# Designing a minibinder for UPF0303 protein REIFOR_02448

The target is the bacterial UPF0303 protein REIFOR_02448.

Target sequence: MTLDELLEQENTLVFPHFNSNDAWQLGVLLRELALAADISISIDISLFDQLLFAHAMTGTTLENAHWIRRKKTVVKRFAHSSYYMGELYRVQGSSFEAATLLDPNEYAAHGGCFPILIAGTGMVGSVTVSGLAQLDDHILVTQALALYVTQQVNH

Starting binder: MLSEEARQMFDQLADIIYQKLKENPDSSETKLIFPKEDPEADEVFKEIEKIVEEVEKKEKVDVKIELKKTKDYVIFKINIKRLKN

This is the structural model for those sequences.
């Protein structure tokens, strides 16, 4: 995916509203998609520091929780998806770590975390998965967001 | 007819395949998941096949597509292997 395509996702995967009931429904949708596709992931949906939904599917470990935390810090700090932040520097011939000098024990610019964006407001939180290759984690999260945004808008 | 969500994913599919090949040049896989009320599996499969054929023409790769249906979803498992000479 190009940088322009990744930024366009952030312009289209935008909610009119998002609360704890939305987090439950999105978390359940993510789990349903993973089960349907025979995938094992850990899921975190948070409004900044407030955890609204967490689930660790069978086959995931504490290492997945550490990946989730490090992906979330990137999105919280930069207000872009964790995949975009990694690609931004990689296409320039650098890396997130080299360009930012941020501690890799606290920041992982790897796919799987996407901002929760509210029209007219901006970022209010994040949705994160861990368990797949980084592009596949990003694809799964954005597929779930695309489905749920469409469902919410059409109600 | 393809839904807007499915069409957007197909527009990106070639770029996803190229990105997967860049990240792992020997082999990789990806899964695309669609609700069953979206276009029929045959229409989706035809569009994926067109994109796969285009990628195979440009790259030395073998791409296999497996289809799985569940109660609510159609899943396309796309396996990409770089061909050896």
């Amino acid at each position: 995916m190009t940088l322009d395509e990744l930024l366009e996702q952030e312009n289209t995967l935008v909610f009119p509203h998002f609360n704890s009931n939305d987090a439950w429904q999105l978390g359940v949708l993510l789990r349903e998609l993973a089960l349907a596709a025979d995938i094992s992931i850990s899921i975190d949906i948070s409004l900044f520091d407030q955890l609204l939904f967490a689930h660790a599917m069978t086959g995931t470990t504490l290492e997945n929780a550490h990946w989730i935390r490090r992906k979330k810090t990137v999105v919280k700090r930069f207000a872009h998806s964790s995949y975009y932040m990694g690609e931004l520097y990689r296409v320039q011939g650098s890396s997130f770590e080299a360009a930012t000098l941020l501690d890799p024990n606290e920041y992982a610019a790897h796919g799987g975390c996407f901002p929760i964006l509210i029209a007219g407001t901006g970022m209010v939180g994040s949705v994160t998965v861990s368990g797949l290759a980084q592009l596949d984690d990003h694809i799964l999260v954005t597929q779930a967001l695309a489905l749920y945004v469409t469902q919410q808008v059409n109600h | 007819m393809l839904s807007e969500e499915a069409r957007q994913m197909f527009d990106q599919l070639a770029d996803i395949i190229y990105q997967k090949l860049k990240e792992n040049p020997d082999s990789s896989e990806t899964k695309l998941i669609f609700p069953k009320e979206d276009p029929e599996a045959d229409e989706v499969f035809k569009e994926i096949e067109k994109i796969v054929e285009e990628v195979e023409k440009k790259e030395k790769v073998d791409v296999k597509i497996e289809l799985k249906k569940t109660k609510d979803y159609v899943i396309f498992k796309i396996n990409i292997k770089r061909l050896k000479n």

All structures and effects on binding described here come from computational prediction, not laboratory measurement.

## The binder's first helix and first strand

The first candidate changes Q to N at position 12 and I to N at position 16, both in helix 1. Q12 grazes target M1, E5 and Q9, while I16 rests against target I139. Computationally, this binder compares very unfavorably with the start. It has no reliable placement on the target, perhaps because polar asparagine cannot replace a hydrophobic contact with I139.

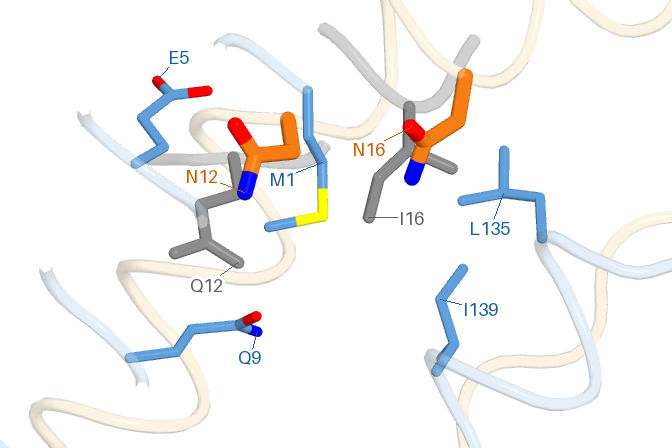
Q to N at position 12 and I to N at position 16 near target M1, E5 and I139, with old side chains gray, new ones orange and target residues blue. Each close-up shows one of several predicted models, with close polar atoms joined by dashes; only those that persist from model to model count as bonds in the text.

The starting binder remains the working design and next receives I to F at position 16, K to N at 31 and L to V at 32. I16 meets target I139. In strand 1, K31 lies against target A37 and I39 and hydrogen-bonds to the A37 backbone, while L32 brushes target Q143. Predicted binding strength is lower than for the working design. F16 adds contact with target M1 and V32 still brushes Q143, but N31 loses I39 and the hydrogen bond, possibly because it is too short.

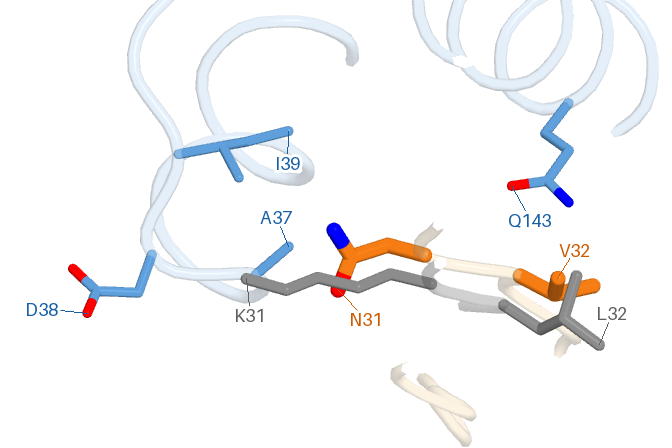
K to N at position 31 and L to V at 32, with target A37, I39 and Q143.

Another candidate changes M to E at position 9 and E to M at 23. In helix 1, M9 touches target Q143 and E23 hydrogen-bonds to target Y83. Should both substitutions be made, recognition is expected to continue about unaltered, and neither is kept. Both contacts disappear, with M23 only skimming target L135, so neither seems essential here.

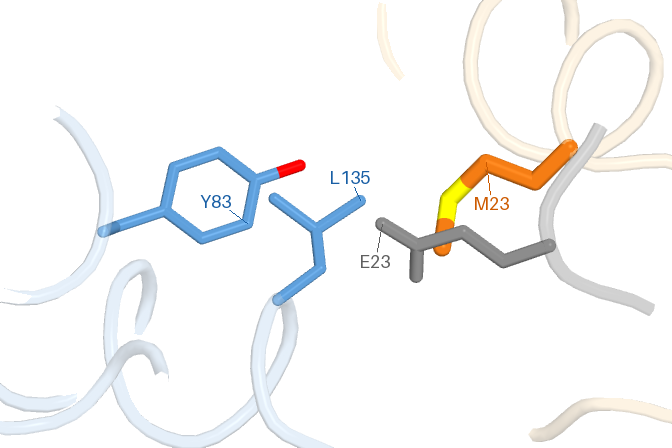
E to M at position 23, with target Y83 and L135.

Next, D to S at position 15 accompanies L to V at 32. D15 sits near the similarly negative target E5, and L32 brushes Q143. This binder is predicted to outbind the working design by a wide margin and replaces it. S15 hydrogen-bonds to E5 and the target's M1 backbone, as binder Q19 now also does to that backbone. V32 adds no contact, so trading repulsion for hydrogen bonds is the likelier cause, though serine is not tested alone.

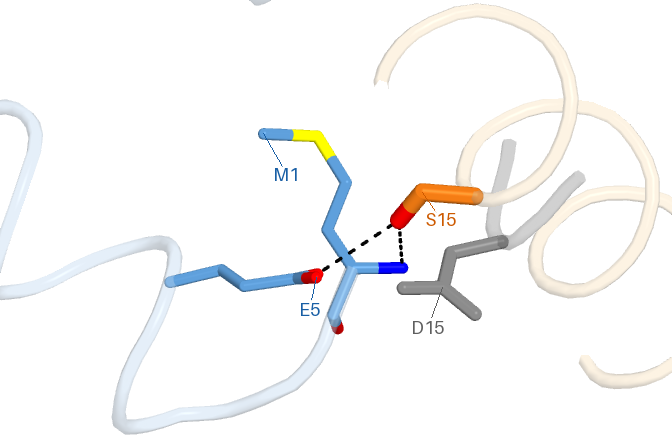
D to S at position 15, with target M1 and E5.

The following candidate changes K to I at position 22 and I to L at 33. K22 lies near the similarly positive target R90. I33 nestles against target L33 and A37, and its backbone hydrogen-bonds to target Q143. In the model, this binder engages the target less tightly than the working design does. The repulsion goes and the new leucine keeps the old contacts, but binder K31 and I75 lose contact with target I39 and A37, respectively. Leucine's different branching may unsettle its neighbors.

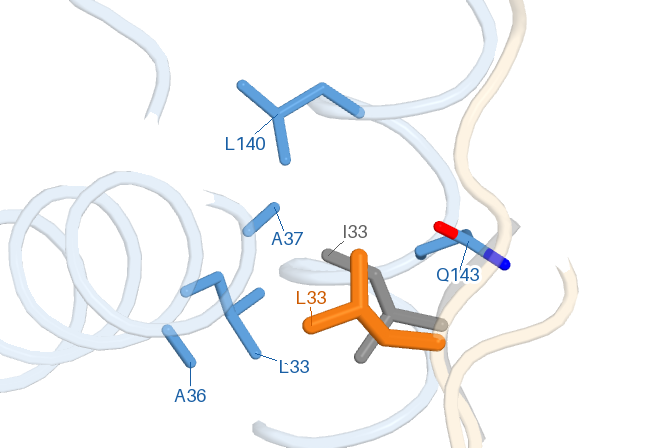
I to L at position 33, with target L33, A37 and Q143.

K to I at position 31 is then paired with I to V at 75, in strand 3. Both original residues touch target A37, and K31 also provides its backbone hydrogen bond and I39 contact. Computationally, this binder compares very unfavorably with the working design. I31 adds contact with target L140 but cannot form the side-chain hydrogen bond, while the smaller V75 hardly reaches A37. Either loss could matter.

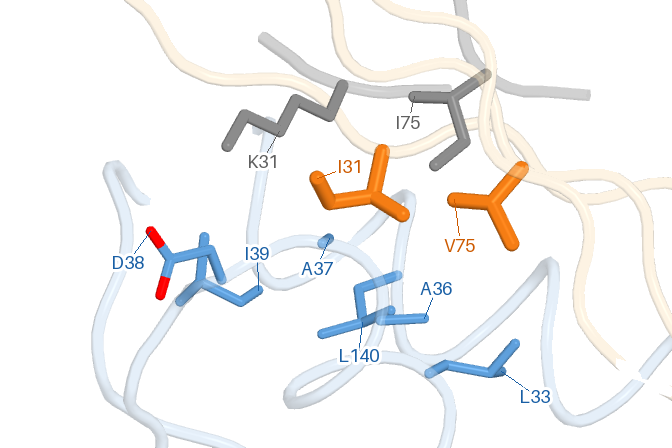
K to I at position 31 and I to V at 75, with target A37, I39 and L140.

## The strands, loops and outlying positions

One candidate combines I to V at position 51 and E to M at 56, in helix 2, with K to R at 69, in strand 2. None of these residues makes lasting contact with the target. Predicted binding strength is lower than for the working design. The replacements also stay clear of the target, so direct contacts do not explain the decline.

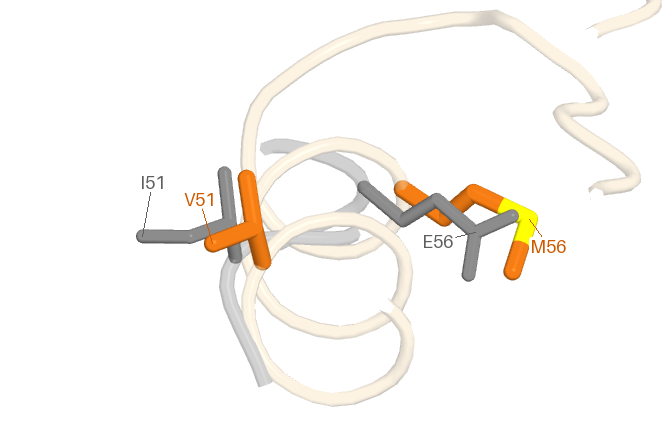
I to V at position 51 and E to M at 56, with no target residue close enough to show.

I to V at position 51 returns with D to K at 72 and I to M at 80. Loop residue D72 sits near the negative target E32, while I51 and I80 are off the interface. With these substitutions, recognition is expected to improve, and all three enter the working design. K72 forms a salt bridge with E32 and the other two make no contact, so turning repulsion into attraction probably explains the gain.

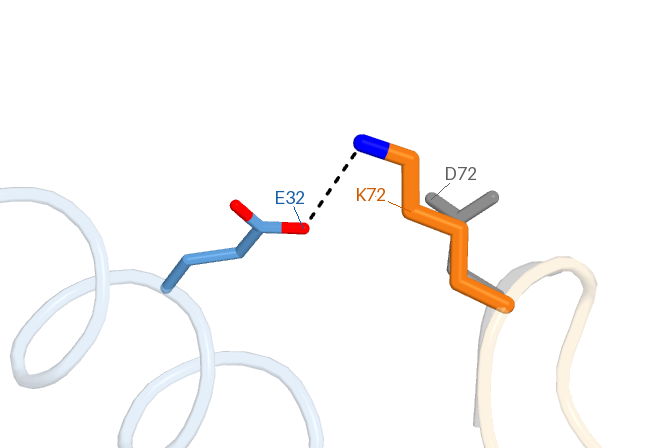
D to K at position 72, with target E32.

The next candidate changes I to F at position 16, K to L at 22 and K to Q at 31. The originals lie by target I139, R90 and the A37/I39 patch, respectively. This binder is predicted to underperform the working design badly. F16 still meets I139 and L22 touches nothing. Q31 keeps the patch but, like asparagine and isoleucine, lacks the hydrogen bond to A37. That recurring loss may matter, although binder S15 also loses its bond to target E5.

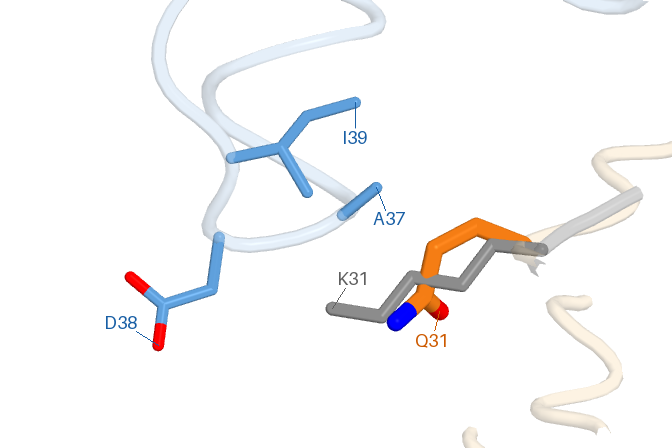
K to Q at position 31, with target A37 and I39.

Another combines K to F at position 20, V to S at 32 and Y to H at 73. K20 and V32 lightly touch target L135 and Q143, respectively. In strand 3, Y73 hydrogen-bonds to target E32 and covers target L33 and A36. This binder is modelled as engaging the target far less tightly than the working design does. No dependable bound arrangement emerges. Losing tyrosine's reach and broad ring is a plausible cause, but the three effects cannot be separated.

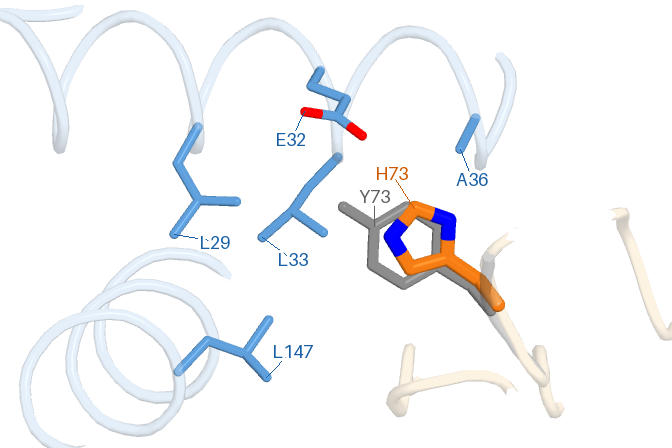
Y to H at position 73, overlaid on the earlier design's pose, with target E32, L33 and A36.

E to N at position 59 and K to D at 71 alter loop residues that do not engage the target. Computationally, this binder performs comparably to the working design, which is retained. Neither new residue makes contact, which may explain the tolerance.

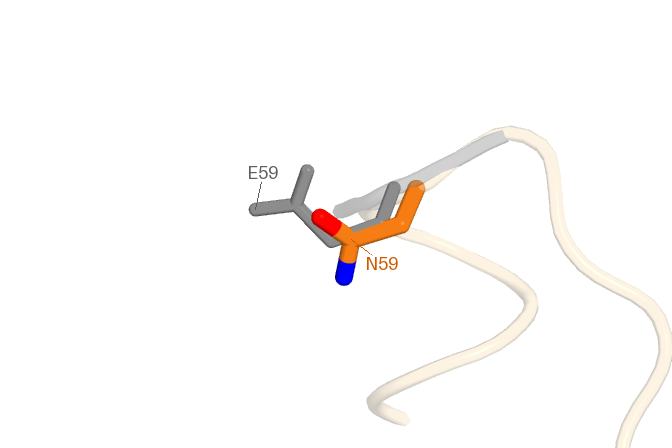
E to N at position 59, with no target residue near enough to draw.

## Helix 1 and the target's amino terminus

The next candidate changes Q to M at position 19 and K to E at 20. Q19 hydrogen-bonds to target Y83, E87 and the M1 backbone, while K20 grazes target L135. Predicted binding strength is far lower than for the working design. M19 preserves nonpolar contacts but none of those bonds, and E20 puts negative charge beside target D136. Both changes probably hurt.

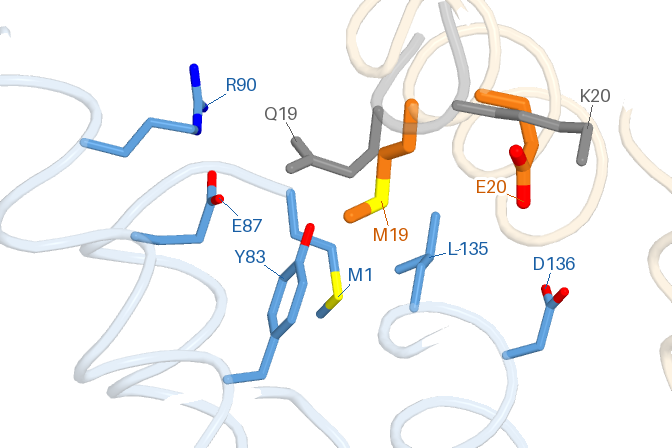
Q to M at position 19 and K to E at 20, with target M1, Y83, E87 and D136.

Q to Y at position 12 comes with Y to K at 18. Q12 only skims target Q143, and Y18 has no stable partner on the target. Should these substitutions be made, recognition is predicted to improve, so both join the working design. Y12 lies against target M1 and Q143, whereas K18 makes no contact, suggesting that the larger ring fills unused space.

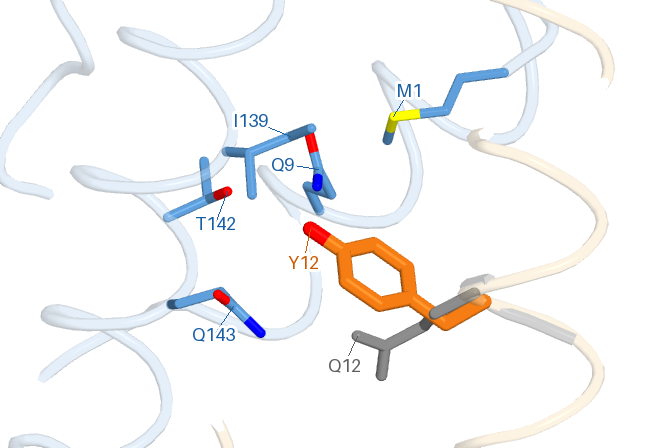
Q to Y at position 12, with target M1 and Q143.

Another candidate changes Q to Y at position 19 and F to D at 34. Q19 bridges target M1, Y83 and E87, while F34, in strand 1, brushes target Q143. This binder is predicted to underperform the working design by a large margin. Y19 still bonds to Y83 and E87, but both it and binder S15 lose their bonds to M1, and D34 makes no contact. Glutamine may fit this junction better, though replacing a hydrophobic strand residue with a charge could also disturb the fold.

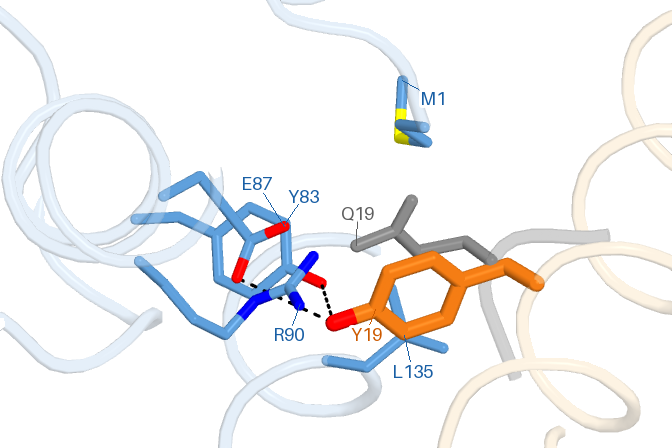
Q to Y at position 19, with target M1, Y83 and E87.

M to A at position 9 is paired with I to V at 16. M9 no longer contacts the target, while I16 still meets I139. In the model, this binder engages the target about as tightly as the working design, which stays in place. A9 touches nothing and V16 keeps the I139 contact, so a smaller hydrophobic side chain appears sufficient.

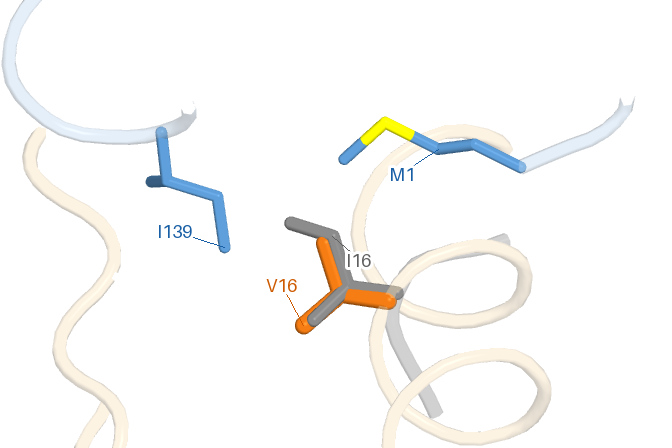
I to V at position 16, with target M1 and I139.

A further candidate changes D to N at position 11 in helix 1, D to E at 26 in a loop and V to I at 63 in strand 2. None has a persistent target contact. Computationally, this binder compares unfavorably with the working design. The replacements make no contacts either, yet binder Y12 loses target Q143 and binder E23 loses target Q134, for unclear reasons.

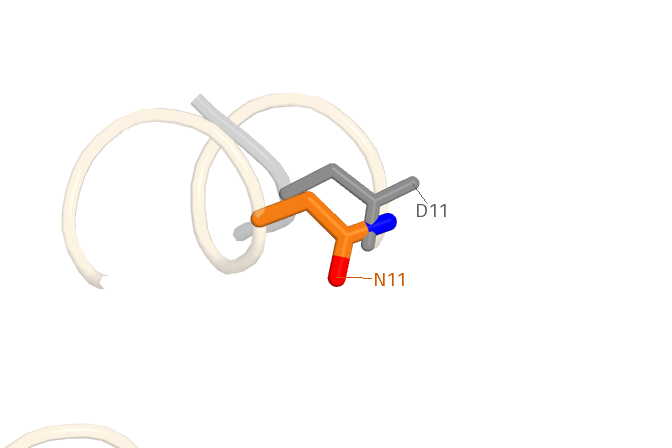
D to N at position 11, with no target residue within drawing range.

## The whole interface

The best design carries Y12, S15, K18, V32, V51, K72 and M80. It is predicted to bind far better than the start, with a confidently modelled interface.

Final binder: MLSEEARQMFDYLASIIKQKLKENPDSSETKVIFPKEDPEADEVFKEIEKVVEEVEKKEKVDVKIELKKTKKYVIFKINMKRLKN

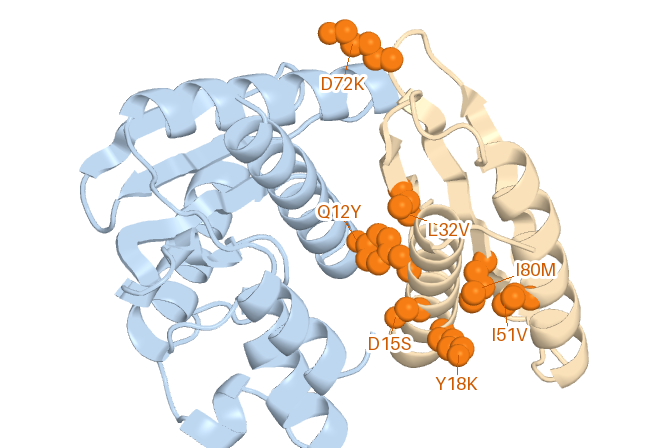
The final complex, with the target pale blue, the binder pale orange and side chains that differ from the start as orange spheres.

Because substitutions come in groups, each position's role is an inference. Along binder helix 1, the predictions favor an aromatic residue at 12 against target M1 and Q143, and a small, neutral hydrogen-bonding residue at 15 beside M1 and E5. Position 16 suits isoleucine or valine against target I139, and 19 suits glutamine linking target M1, Y83 and E87.

Across the binder's sheet, they favor lysine at 31 reaching the target's A37 backbone, and isoleucines at 33 and 75 covering the patch formed by target L33, A36 and A37. Target E32 is well served by a positive charge at 72 and tyrosine at 73.

The predictions argue against negative charges facing target E5, E32 or D136, and against giving up the hydrogen bonds at binder positions 19 and 31 for nonpolar contact. Even conservative substitutions away from the interface can weaken predicted binding.